User: The target is an ASCH domain-containing protein from Bacteroidota.

Target sequence: MKENLESVENLWNNFIETNPNNTNKDIPISFYFCDNKIDADECAELVIKGIKRATATSLWWFKKNNEQLPKIGDQYIITDWSGNAKAVIEATKIELVPYNEITSEFAEIEGEGDKSLEYWKKVHKDYYSREMEPFNEEFDENMIIVCEQFKVVYLK

Starting minibinder: MSPEEIAQKLLDSDEFRKYLVPLSYELDGNVVRVVFRPKPSSDDSLTSDELYRRFYKIFKENGLLLQFSRKR

Structure prediction before any mutation:
């Protein structure tokens, strides 16, 4: 319990100490992927293993949360479901793509499940539908996806 | 006070509710996972990043790890 409160700060401090040329000195936002324990823990593991190298957040989410789009070079701390820090990642490519135009190449880079586009579409449609449901809004195949590719710059 | 009572108090606080409408939350040990929407204002509202940084510190001072539902 108390360890997760320290894990994010410890990871960041260790990263900065070993990477003194990093321009960003302030601790970035930390987050877990997805909306449940199994998926969040699995996605964090895929990032650690070098398999997951992208994330796909709906433009709808950015608008609802009044959040600026990511920029190349933005850094984040990835945690598991319980808030234990696992990695520092850095955005390397940002593309806005309609859901129905997502490619099998992007699905493979995101690296989830069997890495197929079919799997990608199913789980992302379900996910976007769940996040929109509290607002009485429905999934639309033409909705814009913020396709963010990233690299791992530090591992716990 | 229990972690649940502390979390509820912070989420119900005037400071928190000035900026956010919590739609749901889950307490899992010391982790508070919140789904919310920002309140409209006459000026631009703070980004979720700015709100997270502000309230992350407040929750941490009370032994809680604040997390917002985020990316796929």
């Amino acid at each position: 319990m108390k360890e997760n409160l320290e894990s994010v700060e410890n990871l960041w401090n260790n990263f900065i100490e070993t990477n003194p040329n990093n321009t960003n000195k302030d601790i970035p936002i930390s987050f877990y992927f997805c909306d449940n324990k199994i998926d969040a823990d699995e996605c964090a593991e895929l990032v650690i293993k070098g398999i997951k190298r992208a994330t796909a957040t709906s433009l709808w989410w950015f608008k609802k949360n009044n959040e600026q789009l990511p920029k190349i070079g933005d850094q984040y701390i990835i945690t598991d479901w319980s808030g234990n820090a696992k990695a520092v990642i850095e955005a390397t490519k940002i593309e806005l793509v309609p859901y129905n135009e997502i490619t099998s190449e992007f699905a493979e880079i995101e690296g989830e499940g069997d890495k197929s586009l079919e799997y990608w579409k199913k789980v992302h449609k379900d996910y976007y539908s769940r996040e929109m449901e509290p607002f009485n809004e429905e999934f639309d195949e033409n909705m814009i996806i913020v396709c963010e590719q990233f690299k791992v710059v530090y591992l716990k | 006070m229990s972690p649940e009572e502390i979390a509820q108090k912070l989420l119900d606080s005037d400071e928190f509710r000035k900026y956010l409408v919590p739609l749901s939350y889950e307490l899992d040990g010391n982790v508070v996972r919140v789904v919310f929407r920002p309140k409209p204002s006459s000026d631009d509202s703070l980004t979720s990043d700015e709100l997270y940084r502000r309230f992350y510190k407040i929750f941490k001072e009370n032994g809680l790890l604040l997390q917002f539902s985020r990316k796929r």

All structures and binding effects here are predicted from computer models, not measured. What do the binder mutations S48F and S69G do?

Reply: They are predicted to be advantageous and give the new working design. In helix 3, S48 hydrogen-bonds to target E67, whereas F48 rests against target I29 and E67, plausibly burying more nonpolar surface. Strand position 69 only grazes the target either way. Neither mutation is tested alone.

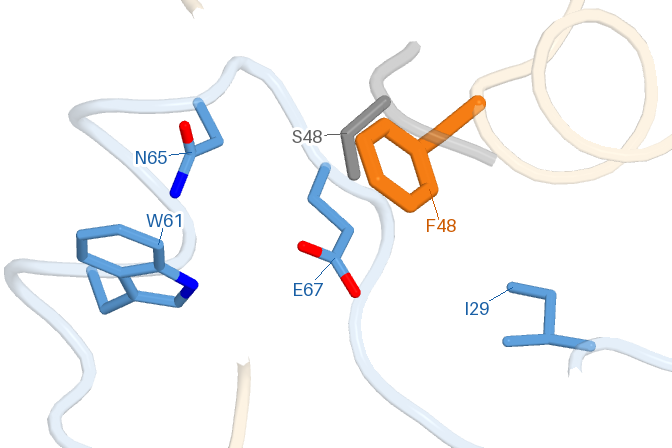
S48F beside target I29, W61 and E67, with the old side chain gray, the new one orange and target residues blue. These views use one predicted model apiece and draw its polar contacts as dashes; the discussion ignores those that don't recur across predictions.

User: What about adding R33W, R53V and K71I?

Reply: This scores far below the working design and is dropped. No reliable pose emerges, so the new contacts are unknown. Of the replaced residues, R33 in strand 2 is the most engaged, lying against target Y32 and W81 and hydrogen-bonding to the W81 backbone, so its loss is a plausible cause.

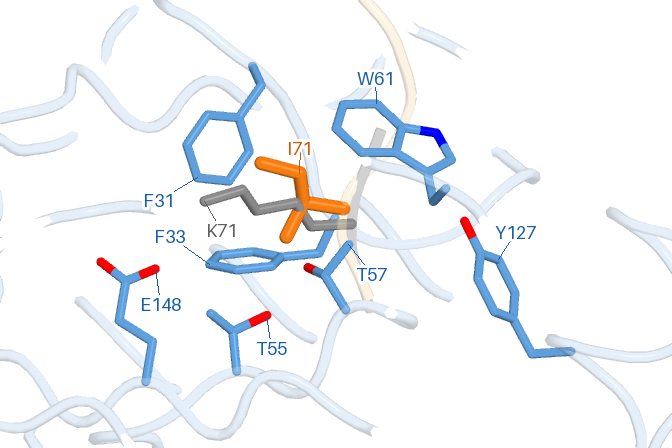
K71I near target F33, T57, Y127 and E148.

User: And N30Q with F36A?

Reply: The modelled interaction gets weaker, so neither is kept. Loop residue N30 touches target K2 and hydrogen-bonds to target N4, while the longer glutamine only meets target M1. Strand position 36 stays peripheral, though losing its ring could affect the binder's fold.

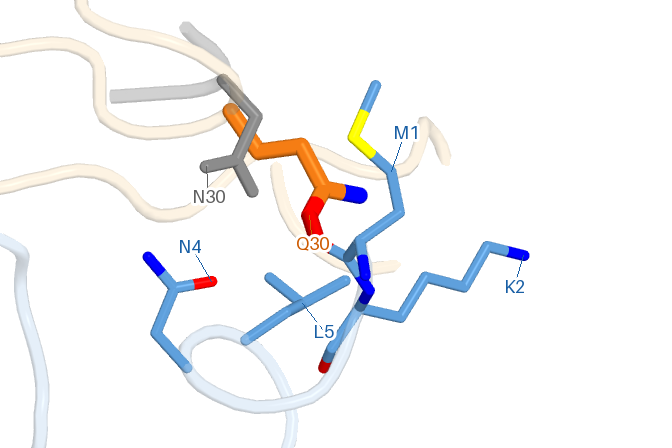
N30Q among target M1, K2, N4 and L5.

User: How do R33L and K71Q fare?

Reply: They are predicted to be severely damaging and are discarded. Again the model finds no trustworthy pose. Both such designs remove binder R33, whose side-chain hydrogen bond leucine cannot supply, but both also change binder K71, so the blame is uncertain.

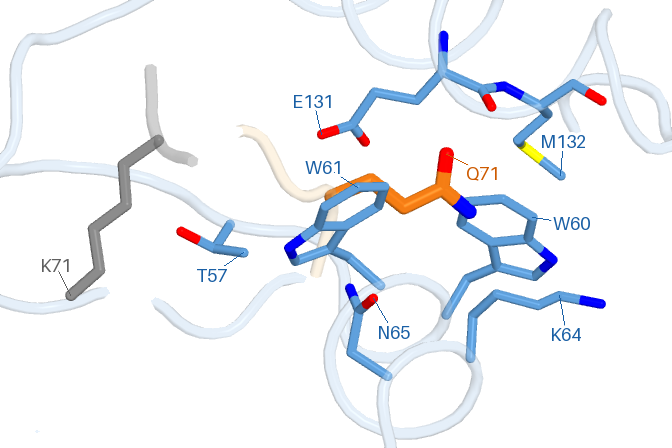
K71Q laid onto the earlier design's pose, with target T57, W60, W61 and E131.

User: What if N30Q is paired with K60A?

Reply: The pair is predicted to be tolerated, leaving the working design as it is. Q30 keeps touching target K2 without the bond to N4. In helix 3, A60 still meets target L5 but loses the salt bridge to target E9. Neither polar link seems essential, which casts suspicion on F36A in the earlier pairing.

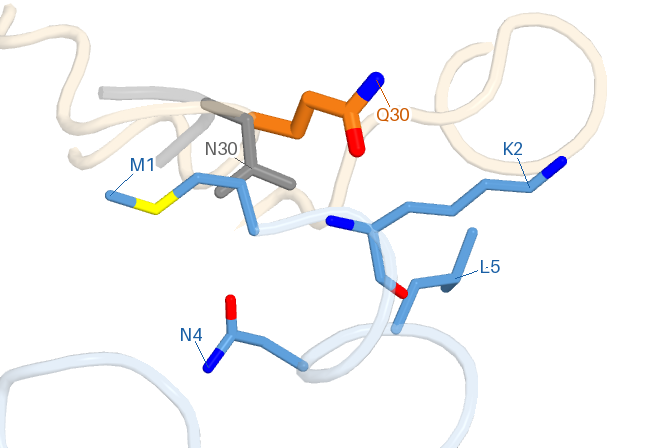
N30Q with target M1, K2, N4 and L5.

User: What happens with L65N and K71G?

Reply: They are expected to enhance affinity greatly, and both are carried forward. In strand 3, binder N65 replaces leucine's packing against target N4, L5 and G83 with hydrogen bonds to the side chain and backbone of N4. Near the binder's tail, K71 only brushes the target, while the G71 backbone bonds to target Y127 and the C34 backbone. Glycine may let the tail settle closer, though either mutation could drive the gain.

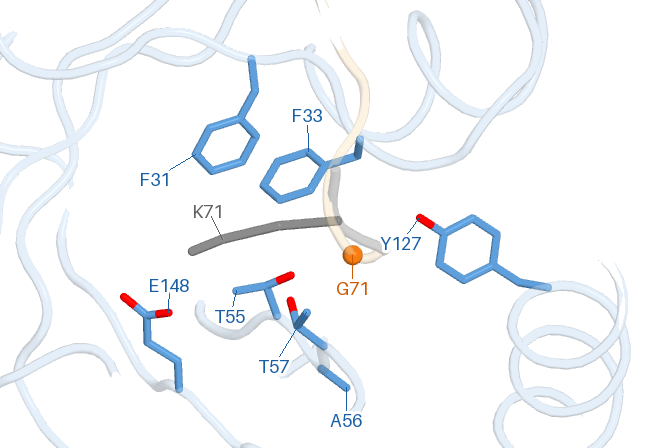
K71G near target F33, T55, T57 and Y127.

User: How about L23A and S45E?

Reply: The computed effect is neutral, and neither is adopted. Shortening L23 in strand 1 removes most of its contact with target F135, while loop residue E45 just reaches target N66. That leucine's hydrophobic contact appears dispensable.

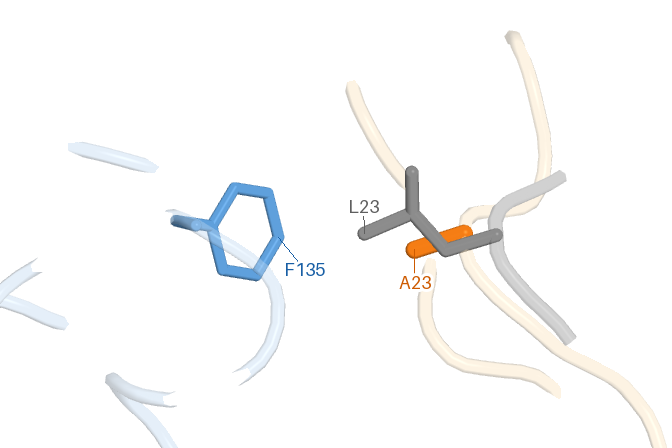
L23A opposite target F135.

User: What do V31L and G71L do?

Reply: They are computed to be strongly unfavorable and are rejected. L31 in strand 2 adds target G83 to its contact with S82. L71 lies against target T57, Y127 and Y128, but trades glycine's backbone bonds for one to target T55. Binder F48 and D49 also lose backbone bonds to target E67, suggesting that the added bulk shifts the pose.

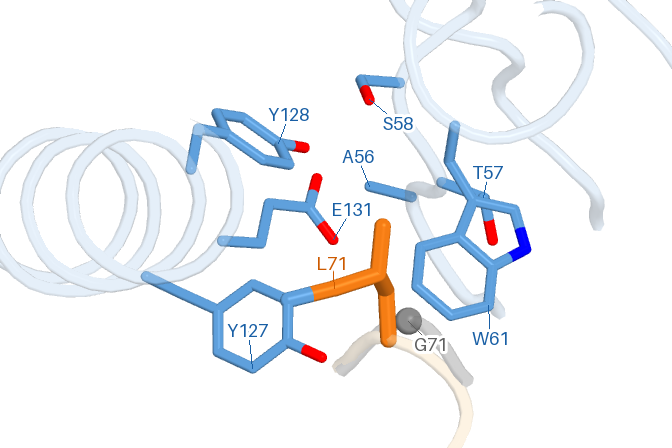
G71L beside target T57, Y127 and Y128.

User: And S45V, G71D and R72A together?

Reply: The modelled interaction gets much weaker, so the working design stands. The terminal R72 nestles among target C34, V123, H124 and Y127 and forms salt bridges with target D39 and E112. Alanine gives up nearly all of this. D71 loses the bond to target C34 and brings negative charge toward an acidic pocket, while V45 hardly engages. The tail mutations are the likelier culprits.

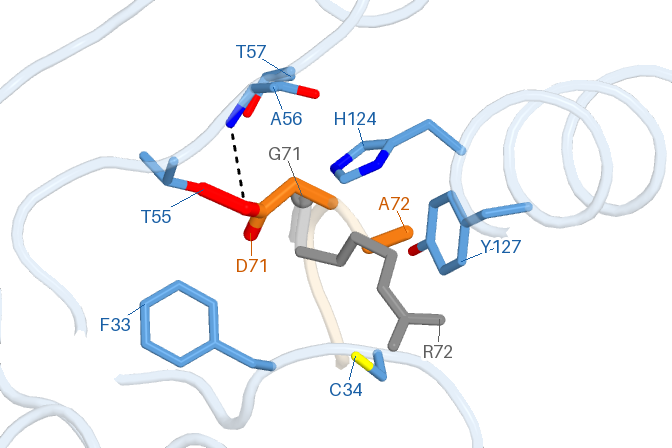
R72A and G71D with target C34, T55, H124 and Y127.

User: What about E26R with F36Y?

Reply: These strand mutations are expected to reduce affinity and are left out. R26 loses a faint contact with target W81. Y36 gains packing against target F135, but binder R37 loses it, and binder F48 parts from target W61 and N65. The new contact may come at the expense of existing ones.

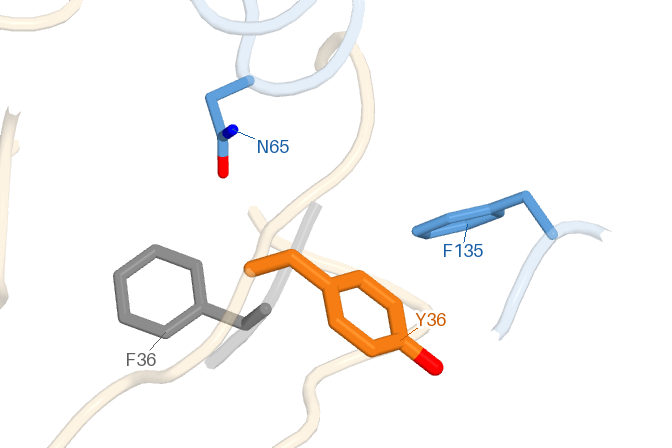
F36Y near target N65 and F135.

User: How do E26A and F68N compare?

Reply: That design scores below the working one and is set aside. In strand 3, N68 preserves the backbone pairing with target Y32 but loses phenylalanine's packing against target F31 and W61. A polar amide may suit this aromatic patch poorly, although A26 also loses its slight touch on target W81.

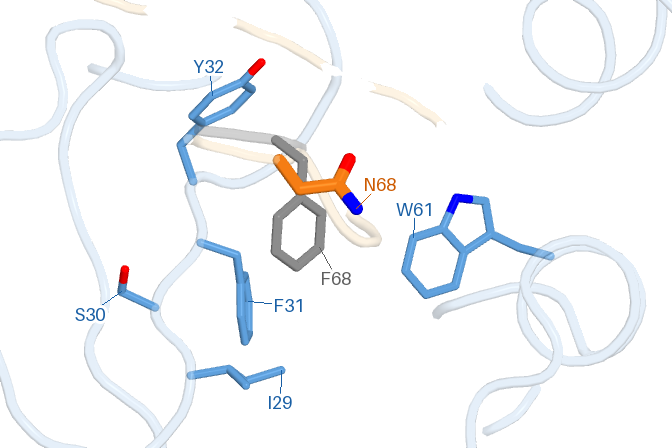
F68N beside target F31, Y32 and W61.

User: What comes of R37V and D49S?

Reply: The modelled interaction gets stronger, and both join the working design. In helix 3, D49 sits close to the similarly charged target E67. Serine keeps the backbone bond to it and adds a side-chain hydrogen bond, probably relieving repulsion too. V37 in strand 2 retains target F135 and picks up K64, so it may also contribute.

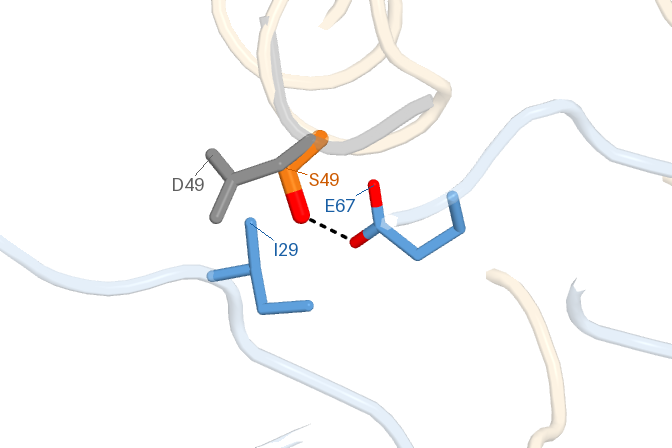
D49S with target I29 and E67.

User: And L46V with Y56N?

Reply: Predicted affinity is about unchanged, and neither is retained. Loop position 46 bonds to target N66 through its backbone, which valine does too. N56 in helix 3 gives up tyrosine's hydrogen bond to target E9, apparently at little cost.

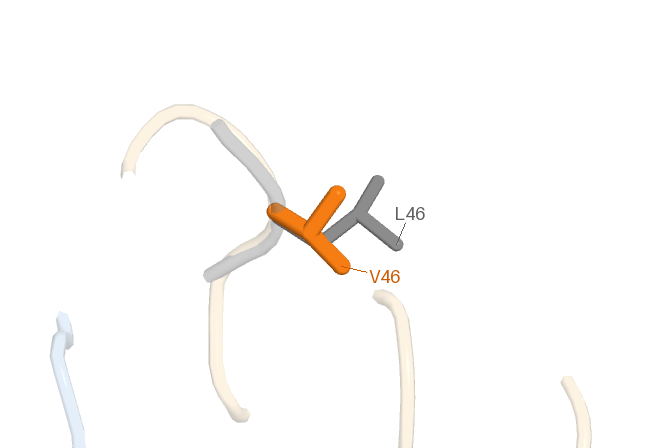
L46V, with no target residue near enough to draw.

User: What is the effect of L64F and R72Q?

Reply: They are predicted to be tolerated, but are not taken forward. Loop position 64 only skims target L5 either way. Q72 loses the salt bridges, yet hydrogen-bonds to target E112, still lies against target C34, H124 and Y127, and keeps its backbone bonds. Positive charge therefore seems optional here.

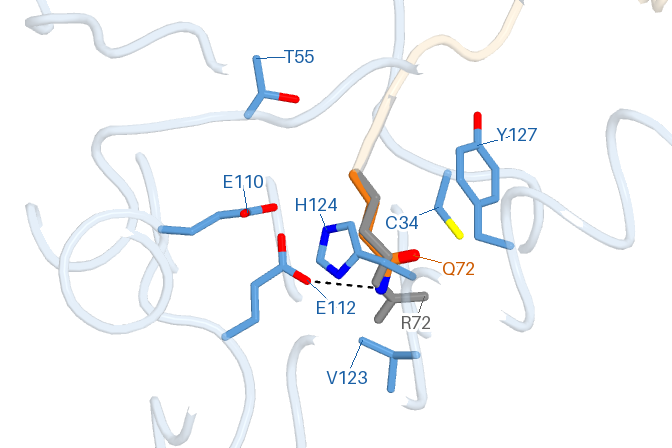
R72Q among target C34, E112, H124 and Y127.

User: What about V31L with G71I?

Reply: This scores level with the working design, which stays. L31 touches target S82 and G83. I71 swaps glycine's bonds for a backbone bond to target T55 and packing against T57, H124, Y127 and Y128. A bulky residue can thus fit. Its contacts resemble leucine's and do not explain the different outcome, though the working design has changed in between.

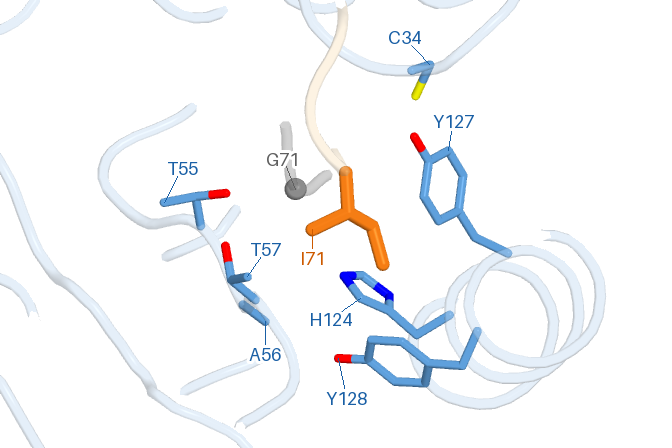
G71I beside target T55, T57, H124 and Y127.

User: How do P38L and R53F do?

Reply: They are computed to make little difference and are not kept. Strand position 38 touches target N65 with either residue. In helix 3, F53 exchanges arginine's hydrogen bond to the target I27 backbone for broader packing along I27, P28 and I29, perhaps an even trade.

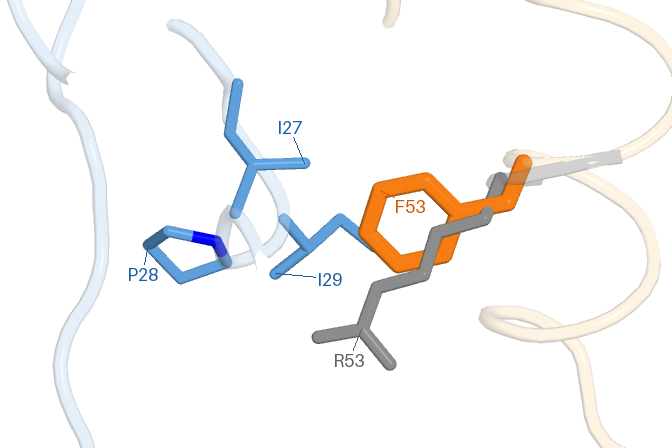
R53F alongside target I27, P28 and I29.

User: What happens with P40M, Y56R and F68V?

Reply: The combination is computed to be favorable and becomes the working design. Loop residue M40 reaches target N66, where proline has no lasting contact. R56 turns a hydrogen bond with target E9 into a salt bridge and leans on target V8. V68 loses the ring's packing against target F31 and W61 but keeps the backbone pairing with Y32. The individual contributions cannot be separated.

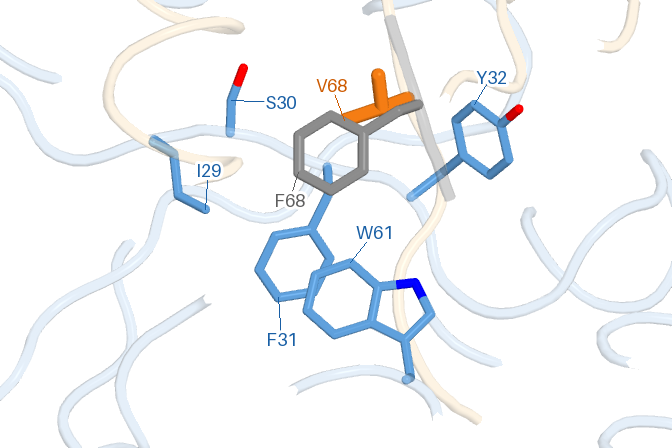
F68V near target F31, Y32 and W61.

User: And S45P, K57P and R72H?

Reply: The modelled interaction holds steady, so the working design is unchanged. P45 remains marginal, and helix position 57 has no lasting target contact before or after. H72 lacks arginine's salt bridges but, like glutamine, hydrogen-bonds to target E112 and sits against target C34, H124 and Y127.

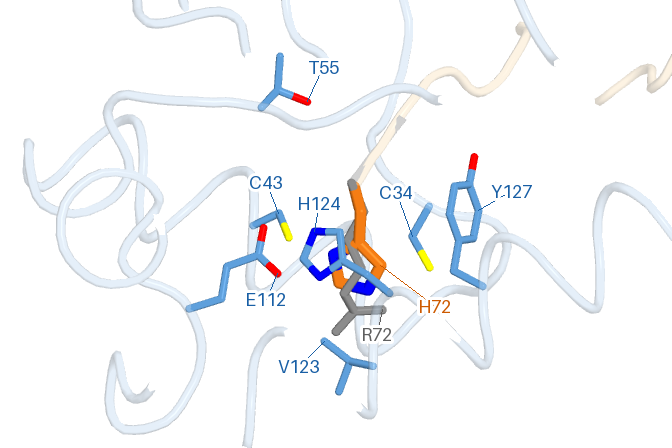
R72H among target C34, E112, H124 and Y127.

User: Which design is best overall?

Reply: The one carrying R37V, P40M, S48F, D49S, Y56R, L65N, F68V, S69G and K71G scores far above the start and has a confidently predicted interface.

Its sequence: MSPEEIAQKLLDSDEFRKYLVPLSYELDGNVVRVVFVPKMSSDDSLTFSELYRRFRKIFKENGLNLQVGRGR

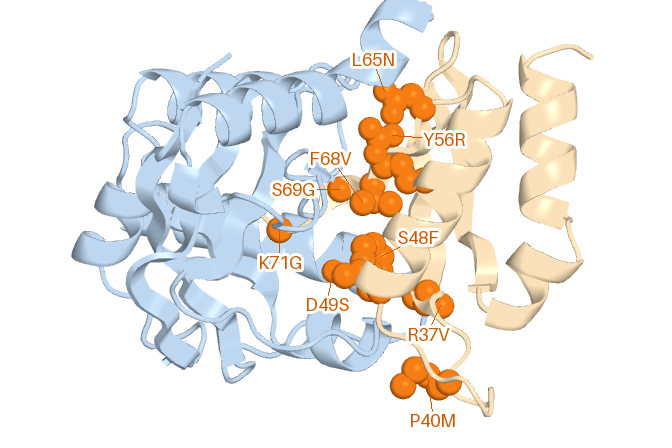
The final complex, with the target pale blue, the binder pale orange and side chains that differ from the start as orange spheres.

User: What does this target want from a binder?

Reply: The predictions favor a strand and tail whose backbone pairs with target Y32 and C34. Binder position 68 does better in designs with phenylalanine or valine than asparagine. Glycine is favored at 71 and isoleucine is tolerated, while designs with leucine or aspartate there score poorly. Position 72 suits a sizeable polar residue that reaches target E112 and lies against H124 and Y127, such as arginine, glutamine or histidine.

Along binder helix 3, the favored designs have an aromatic residue at 48 near target W61, a small neutral hydrogen-bonding residue at 49 beside target E67, and arginine at 56 facing target E9. They also have asparagine at binder 65 bonding to target N4, and nonpolar side chains at binder 37 and 40.

The predictions argue for keeping binder R33 against target Y32 and W81, for caution at binder E26 and F36, and against alanine at 72 or acidic groups beside the target's own. Because the mutations come in groups, each single-position preference remains an inference.